# Fitting a nanobody to an SRPBCC family protein

How do you bind a surface where oily side chains lie beside charged ones? Covering hydrophobic groups usually pays, but burying a polar group without a partner is costly. This site, on an SRPBCC family protein from Mycoplasmatota, mixes the two. Every structure and outcome here is computed, with none measured.

Target: MNYQVELLIDAPFEKVATLYVDLNLMPIWEIGLKSIEHTEKHLFETNSKGIFHFEFGEHKMPMKVSVEKNDLPYQIIQIFEVPGAWNRCDNHFLDRGEQTLWQMDVTFKFENDMNLPLERFVEKTKASMTVFKTFAEKDQ

Starting nanobody: EVQLVESGGGLVQAGGSLRLSCAASGSISSNDMVGWYRQAPGKQRVVVASIFRADKIDYSNSVKGRFTISRDNAKNTVYLQMNSLKPEDTAVYYCWLLRLMIAEYWGQGTQVTVSS

The two are predicted to dock like this:
């Protein structure tokens, strides 16, 4: 499954890119994220790896995170993995003066992926991106 | 870990109705996508219906107008009401939950057999 999503953020692109990778602020906009674990490098350097620890009620969900490429403030490519699924997010932050055009190229691979509703994935991705947009448009 | 248990399958004559239930072991978040898949003999597992939040519902064209998906978040349960059943609806029906758009959870399945 592959699709593209974009949305406009009313903030300068260097601010947006800095906030996107601020590990201390990430739990504010990444819903359910409780802690972040690194292995050998600071997370978000190219080739870095870590674990995002999510909690939903009493259910705990570790997610492996790796960075394929960090070329911020212009681009960051992240890989997310759980058992049976793989997700690649290619983020571009385009300078629009006082605004940023955030473009995301999304790829999913599921072991049991069978005609999943693409439109629902697009909508959920936009909803998640909107949470970050709202956060990035505020004073920090 | 989320566990999903389906119930309500069985044998029914064409034109009949069945209601499937899926009980989740734990909270279903409003941000989880939940749904039903089916696998007919010798075919691939395909989506039947999905629900995201209370108002984002999708049906496959083959079941639209006949099947209704609903959720009861207080009971952590998802339902599939199946009306006007046809022999081509014969399949194993699986409950499905998708968390964070990446983590899939599947039930064991329940058999539905529609006789002509």
């Amino acid at each position: 499954m592959n699709y593209q999503v974009e949305l406009l953020i009313d903030a300068p692109f260097e601010k947006v890119a800095t906030l996107y990778v601020d590990l201390n602020l990430m739990p504010i906009w990444e819903i359910g994220l409780k802690s972040i674990e690194h292995t050998e490098k600071h997370l978000f350097e190219t080739n870095s790896k870590g674990i995002f620890h999510f909690e939903f009620g009493e259910h705990k969900m570790p997610m492996k995170v790796s960075v394929e490429k960090n070329d911020l403030p212009y681009q960051i490519i992240q890989i997310f993995e759980v058992p049976g699924a793989w997700n690649r997010c290619d983020n571009h932050f385009l300078d629009r003066g006082e605004q940023t055009l955030w473009q995301m190229d999304v790829t999913f691979k599921f072991e049991n992926d069978m005609n999943l509703p693409l439109e629902r994935f697009v909508e959920k991705t936009k909803a998640s991106m909107t949470v970050f947009k709202t956060f990035a448009e505020k004073d920090q | 870990e989320v566990q999903l248990v389906e119930s309500g399958g069985g044998l029914v004559q064409a034109g009949g109705s069945l209601r499937l239930s899926c009980a989740a072991s734990g909270s279903i978040s409003s941000n989880d996508m939940v749904g039903w898949y089916r696998q007919a003999p010798g075919k691939q597992r395909v989506v039947v219906a999905s629900i995201f939040r209370a108002d984002k519902i999708d049906y496959s064209n083959s079941v639209k107008g006949r099947f209704t998906i609903s959720r009861d978040n207080a009971k952590n349960t998802v339902y599939l009401q199946m009306n006007s059943l046809k022999p081509e609806d014969t399949a194993v029906y699986y409950c499905w939950l998708l968390r964070l758009m990446i983590a899939e959870y599947w039930g064991q399945g329940t058999q539905v057999t529609v006789s002509s």

Numbering is sequential along each chain, not an antibody scheme. Initially, the nanobody's CDR3 loop lies against hydrophobic residues such as target Phe56, Met61 and Phe121, while CDR2 meets target Arg120, Glu123 and Lys124. Each candidate makes substitutions in the baseline, the best nanobody so far, and is compared with it.

## What comes of glycine 26 to aspartate, phenylalanine 52 to leucine and arginine 99 to phenylalanine?

The candidate ranks about level, so the baseline stays. In CDR3, Phe99 keeps arginine's contacts with target Phe56 and Met61 and adds His59. In CDR2, Leu52 still touches target Lys124. CDR1's Asp26, however, sits near the like-charged target Glu58, and CDR3 loses packing elsewhere, so gains and losses may cancel.

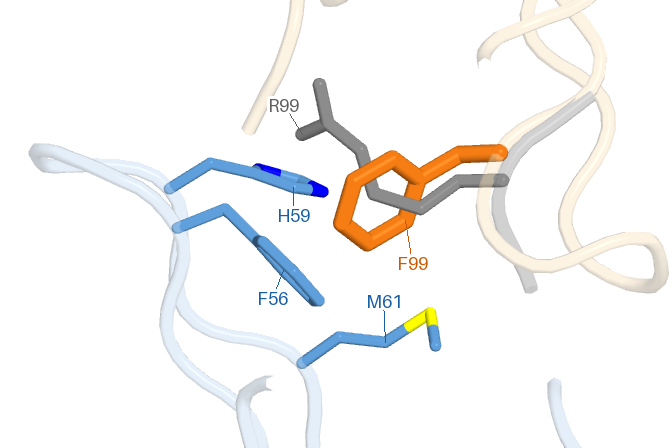
Arginine 99 to phenylalanine by target Phe56, His59 and Met61, with the old side chain gray, the new orange and the target blue. Throughout, dashed lines are the polar contacts of just the one model drawn; the text follows the consensus of the predictions, so the two can differ.

## How do methionine 33 to arginine and leucine 98 to threonine fare?

They rank far worse and are dropped. No reliable pose emerges, so explanations are tentative. CDR1's Met33 rests on target Arg120, which could repel another arginine, and threonine may be too small to replace CDR3's Leu98 against target Phe121.

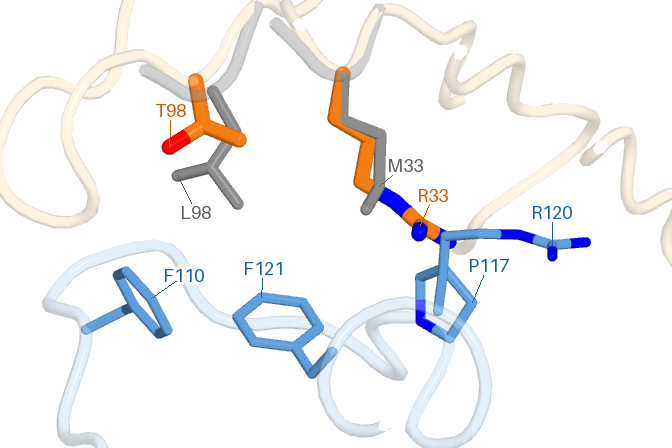
Arg33 and Thr98, overlaid on the earlier pose, near target Arg120 and Phe121.

## What about lysine 56 to serine, methionine 101 to glutamine and glutamate 104 to glutamine?

This candidate ranks far better and becomes the baseline. CDR2's Ser56 trades a salt bridge with target Glu123 for a hydrogen bond. In CDR3, Gln101 retains methionine's packing on target Phe108, Phe121 and Lys124 while hydrogen bonding to Tyr3, Thr125 and the Phe121 backbone. Gln104 leaves target Phe110 to touch Met114 and bond to the Asn112 backbone.

Satisfying polar groups within an oily patch plausibly helps, as might removing a charge from beside an aromatic ring, though the credit cannot be divided.

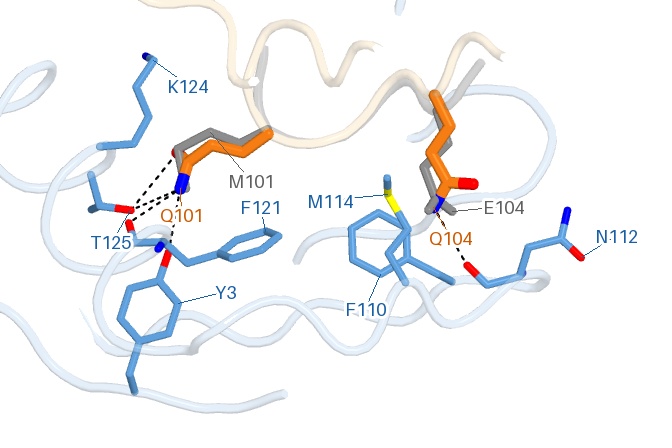
Gln101 and Gln104 among target Tyr3, Asn112, Met114, Phe121 and Thr125.

## Where do glycine 26 to serine, leucine 98 to arginine and alanine 103 to lysine lead?

They are computed to be strongly unfavorable, with no trustworthy pose, and are discarded. Gly26 has no stable target contact, but in CDR3, Leu98 touches target Met114 and Phe121, and Ala103 touches Met61. Placing charges against these oily residues is the likely problem.

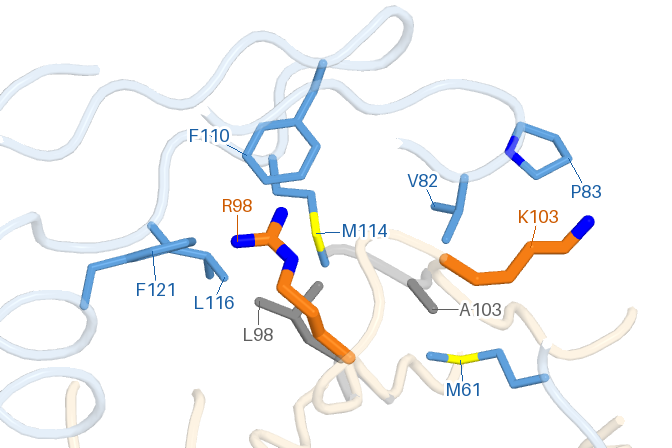
Arg98 and Lys103, overlaid on the earlier pose, near target Met61, Met114 and Phe121.

## What follows from asparagine 31 to isoleucine, methionine 33 to phenylalanine and glutamine 101 to valine?

The set is predicted to be harmless but no improvement, and the baseline stands. CDR1's Ile31 moves from target Lys124 to the target's own Ile31 and Phe56, while Phe33 spans target Arg120 and Lys124. Val101 preserves glutamine's packing without its hydrogen bonds. New hydrophobic contact may offset that loss.

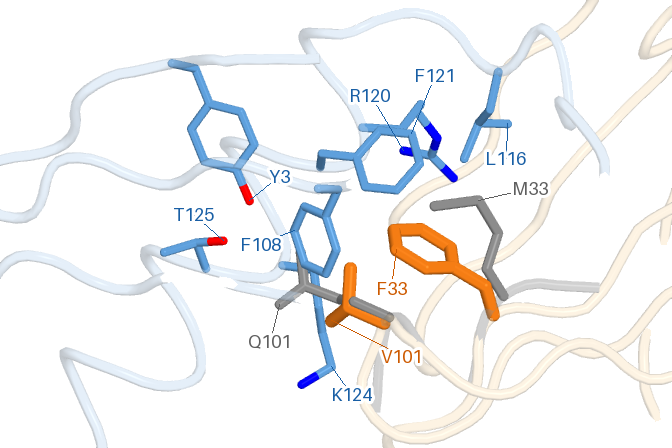
Val101 and Phe33 beside target Phe108, Arg120, Phe121 and Lys124.

## How do phenylalanine 52 to leucine and alanine 103 to valine compare?

The pair ranks better and is carried forward. Val103 keeps target Met61 and also reaches Val82, suggesting that it fills space alanine leaves empty. Leu52 only grazes target Glu123 and Lys124, where phenylalanine packs, so its contacts offer little explanation. Nearby, target Arg120 exchanges a salt bridge with nanobody Asp58 for hydrogen bonds with nanobody Ser50, while nanobody Gln101 loses some of its bonds.

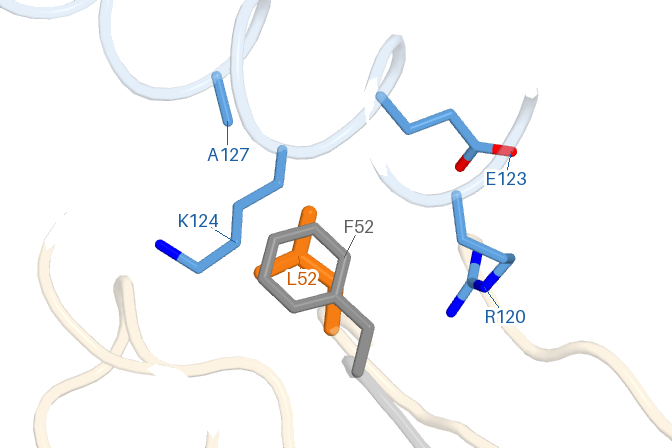
Phenylalanine 52 to leucine beside target Arg120, Glu123, Lys124 and Ala127.

## What happens with glycine 26 to aspartate, asparagine 31 to glutamine and aspartate 32 to tyrosine?

These CDR1 substitutions rank far worse, yield no dependable pose and are left behind. In the baseline, Asn31 makes a backbone hydrogen bond with target Lys124, which Asp32 brushes, and Gly26 skims target His59. Bulkier residues might disturb the loop, but such light contacts identify no cause.

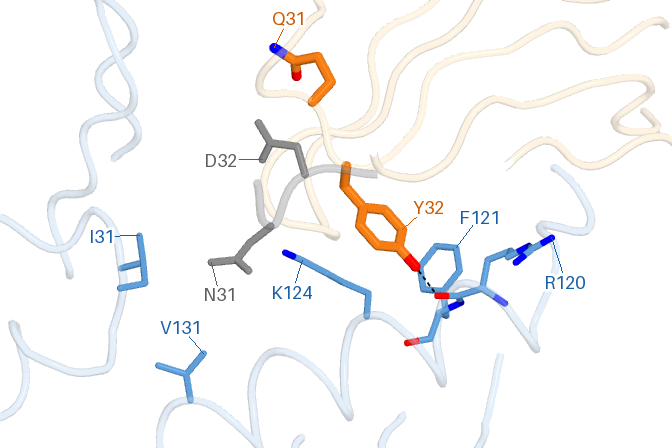
Tyr32 and Gln31 with target Ile31, Arg120 and Lys124.

## And aspartate 32 to tyrosine with leucine 100 to isoleucine?

The pair is predicted to be very harmful and is dropped, again without a credible pose. CDR3's Leu100 nestles among target Phe54, Phe56, Met61 and Met63, where isoleucine's branch near the backbone may fit poorly. Tyr32, shared with the previous candidate, is also a suspect.

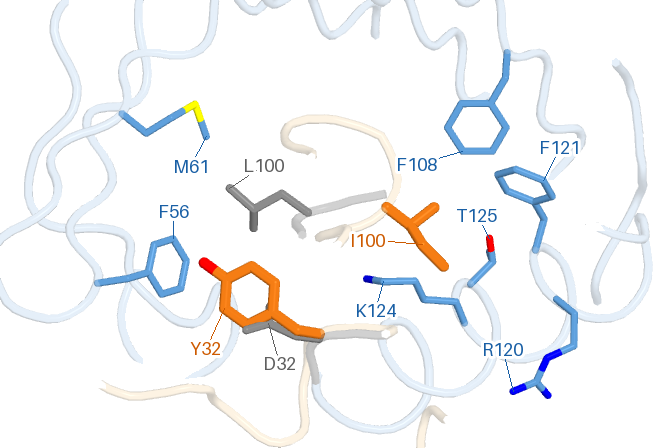
Ile100 and Tyr32, overlaid on the earlier pose, near target Phe56, Met61 and Lys124.

## What do asparagine 31 to leucine, methionine 33 to leucine and arginine 99 to phenylalanine do?

Together they are computed to be favorable, giving a new baseline. Leu31 keeps the backbone bond with target Lys124 and adds packing on target Ile31, Ala127 and Val131. Leu33 stays on target Arg120. Where arginine touches only target Phe56, Phe99 also meets Phe54 and Glu55. Wider hydrophobic coverage probably explains the gain, though no substitution is isolated.

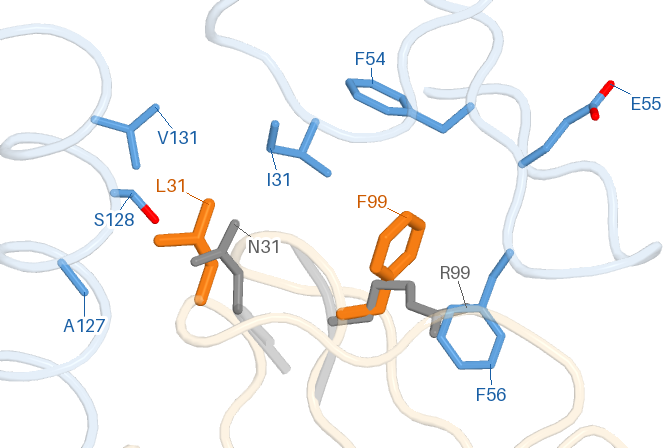
Leu31 and Phe99 with target Ile31, Phe54, Phe56, Ala127 and Val131.

## What results from serine 50 to arginine, phenylalanine 99 to tyrosine and tyrosine 105 to phenylalanine?

The candidate ranks far worse and is set aside. The nanobody shifts, and CDR2's Arg50 bonds to the backbone of target Met114 and Asn115 in place of serine's partner, Arg120. Tyr99 gives up target Phe54 for His59 and a bond to the Phe56 backbone. CDR3's Phe105 loses tyrosine's hydrogen bond to target His59 and all steady contact. The new bonds apparently cannot repay these losses.

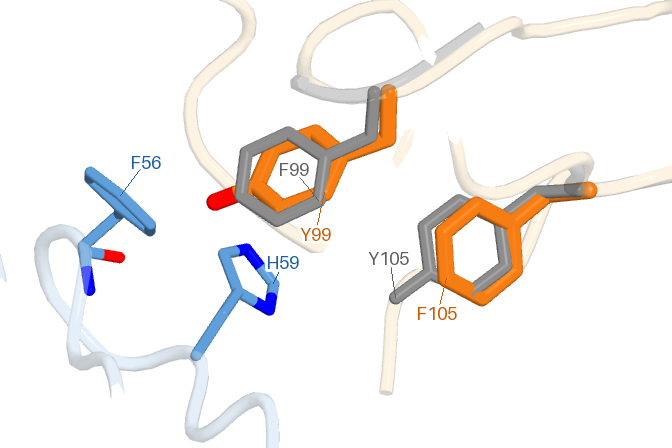
Tyr99 and Phe105 by target Phe56 and His59, with the old nanobody overlaid on the new pose.

## How about leucine 31 to phenylalanine, leucine 33 to asparagine and leucine 52 to lysine?

This set is computed to be highly unfavorable and is not kept. With no reliable pose, reasons are guesses. Phe31 may crowd target Ala127 and Val131, and Asn33 offers less hydrocarbon to target Arg120. Lys52 could pair with target Glu123, leucine's contact, but the positive Arg120 and Lys124 flank it.

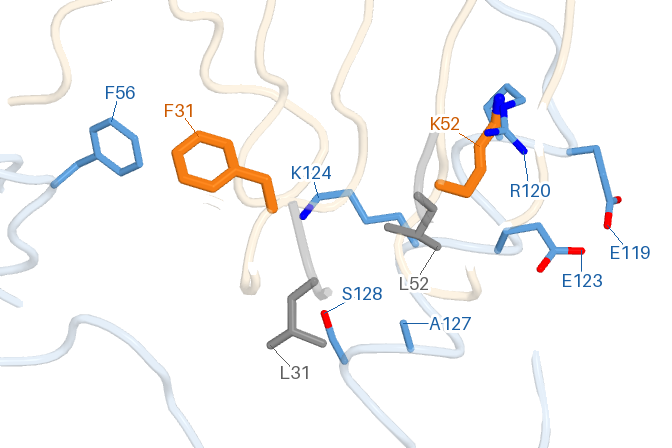
Phe31 and Lys52, overlaid on the earlier pose, near target Glu123, Lys124 and Ala127.

## What comes of serine 30 to threonine, leucine 52 to tryptophan and tyrosine 105 to phenylalanine?

They rank far worse, and the baseline holds. In a shifted pose, Trp52 rests on target Lys124 instead of Glu123, and CDR1's Thr30 brushes target Phe56 instead of Ala127. Phe105 again loses its hold on target Phe56 and His59. Tryptophan's bulk or the missing hydroxyl could be responsible.

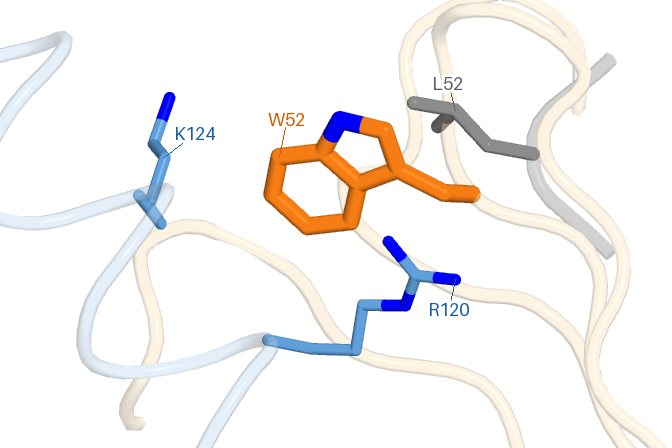
Leucine 52 to tryptophan by target Arg120 and Lys124, with the old nanobody overlaid on the new pose.

## How do leucine 33 to aspartate and tryptophan 96 to aspartate fare?

They are predicted to be very harmful and are discarded. Both form salt bridges, Asp33 with target Lys124 and CDR3's Asp96 with target Arg120. But the pose moves, and Trp96's packing on target Met114 and Leu116 disappears, as does Leu33's on Arg120. Exposed charge pairs seem a poor replacement for hydrophobic contact.

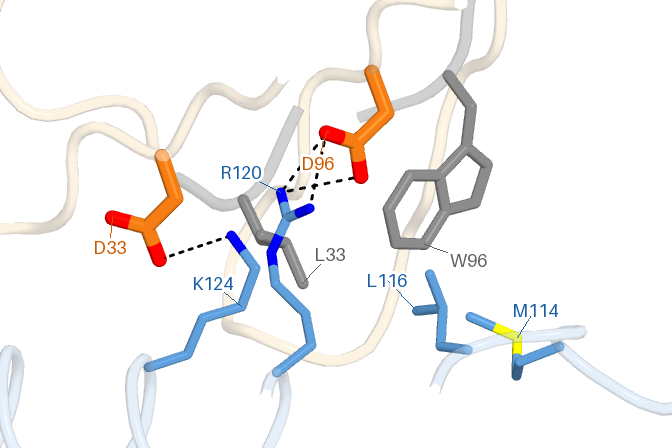
Asp33 and Asp96 with target Met114, Leu116, Arg120 and Lys124.

## What about leucine 33 to phenylalanine, valine 103 to aspartate and tyrosine 105 to phenylalanine?

This candidate ranks worse and is dropped. Phe33 extends beyond target Arg120 to Leu116 and Lys124. Asp103 still touches target Met61 and Val82, but putting a charge there probably carries a cost. Phe105 touches target His59 without tyrosine's hydrogen bond and loses Phe56.

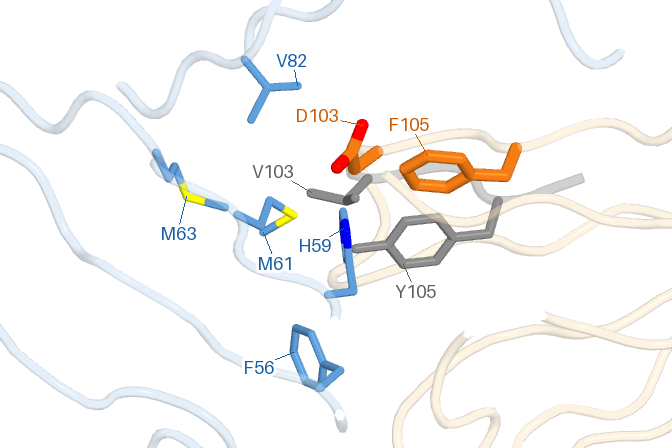
Asp103 and Phe105 with target Phe56, His59, Met61 and Val82.

## Where do leucine 52 to serine and phenylalanine 99 to tryptophan lead?

The pair ranks far worse, leaving the baseline unchanged. Trp99 keeps phenylalanine's partners and adds target His59, Lys60 and Met61, while Ser52 only skims target Arg120 and Glu123. The pose shifts, and nanobody Leu31 loses its backbone bond with target Lys124. The larger ring may gain its contacts by displacing the rest of the interface.

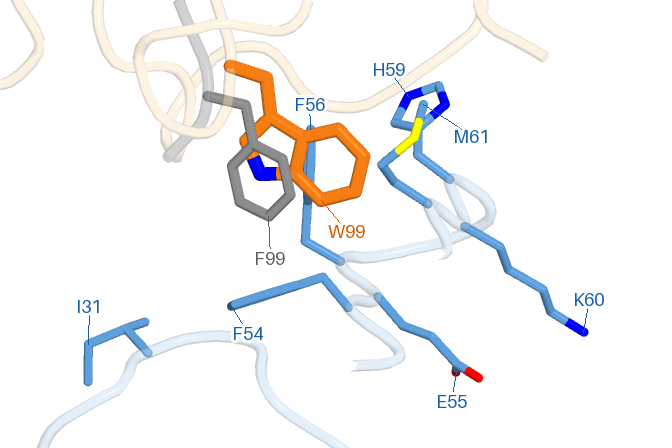
Phenylalanine 99 to tryptophan among target Phe54, Phe56, His59 and Met61.

## What this target wants

The best design carries Leu31, Leu33, Leu52, Ser56, Phe99, Gln101, Val103 and Gln104. It ranks far better than the start, with a confidently predicted interface.

Final nanobody: EVQLVESGGGLVQAGGSLRLSCAASGSISSLDLVGWYRQAPGKQRVVVASILRADSIDYSNSVKGRFTISRDNAKNTVYLQMNSLKPEDTAVYYCWLLFLQIVQYWGQGTQVTVSS

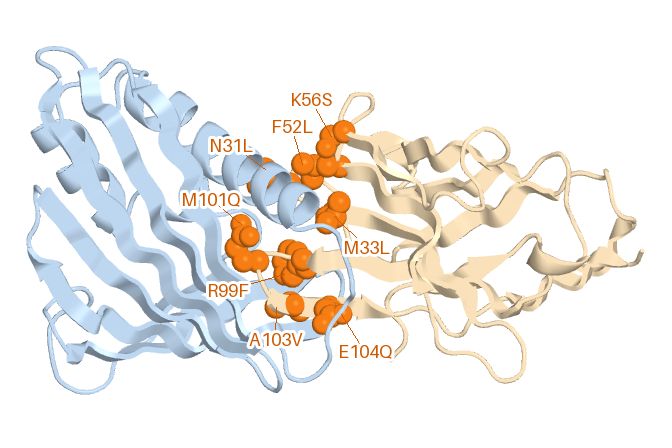
The final complex, with the target pale blue, the nanobody pale orange and substituted side chains as orange spheres.

The predictions favor a largely hydrophobic CDR3. Trp96 and Leu98 cover target Met114, Leu116 and Phe121, while Phe99 and Leu100 cover Phe54, Phe56 and Met63. Val103 fits against target Met61 and Val82, and Ile102, never varied, reaches deep among target Phe80, Phe108 and Phe110. Leucines at nanobody positions 31, 33 and 52 pack along the target helix bearing Arg120 and Lys124.

Polar residues appear most useful when neutral and paired: Gln101 with target Thr125 and Ser128, Ser50 and Ser56 with target Arg120, and Tyr105 with target His59.

Because substitutions come in groups, the cautions are inferences. The predictions discourage charges at nanobody positions 33, 50, 96, 98 and 103, tyrosine at 32, rings larger than phenylalanine at 52 or 99, and removal of the Tyr105 hydroxyl.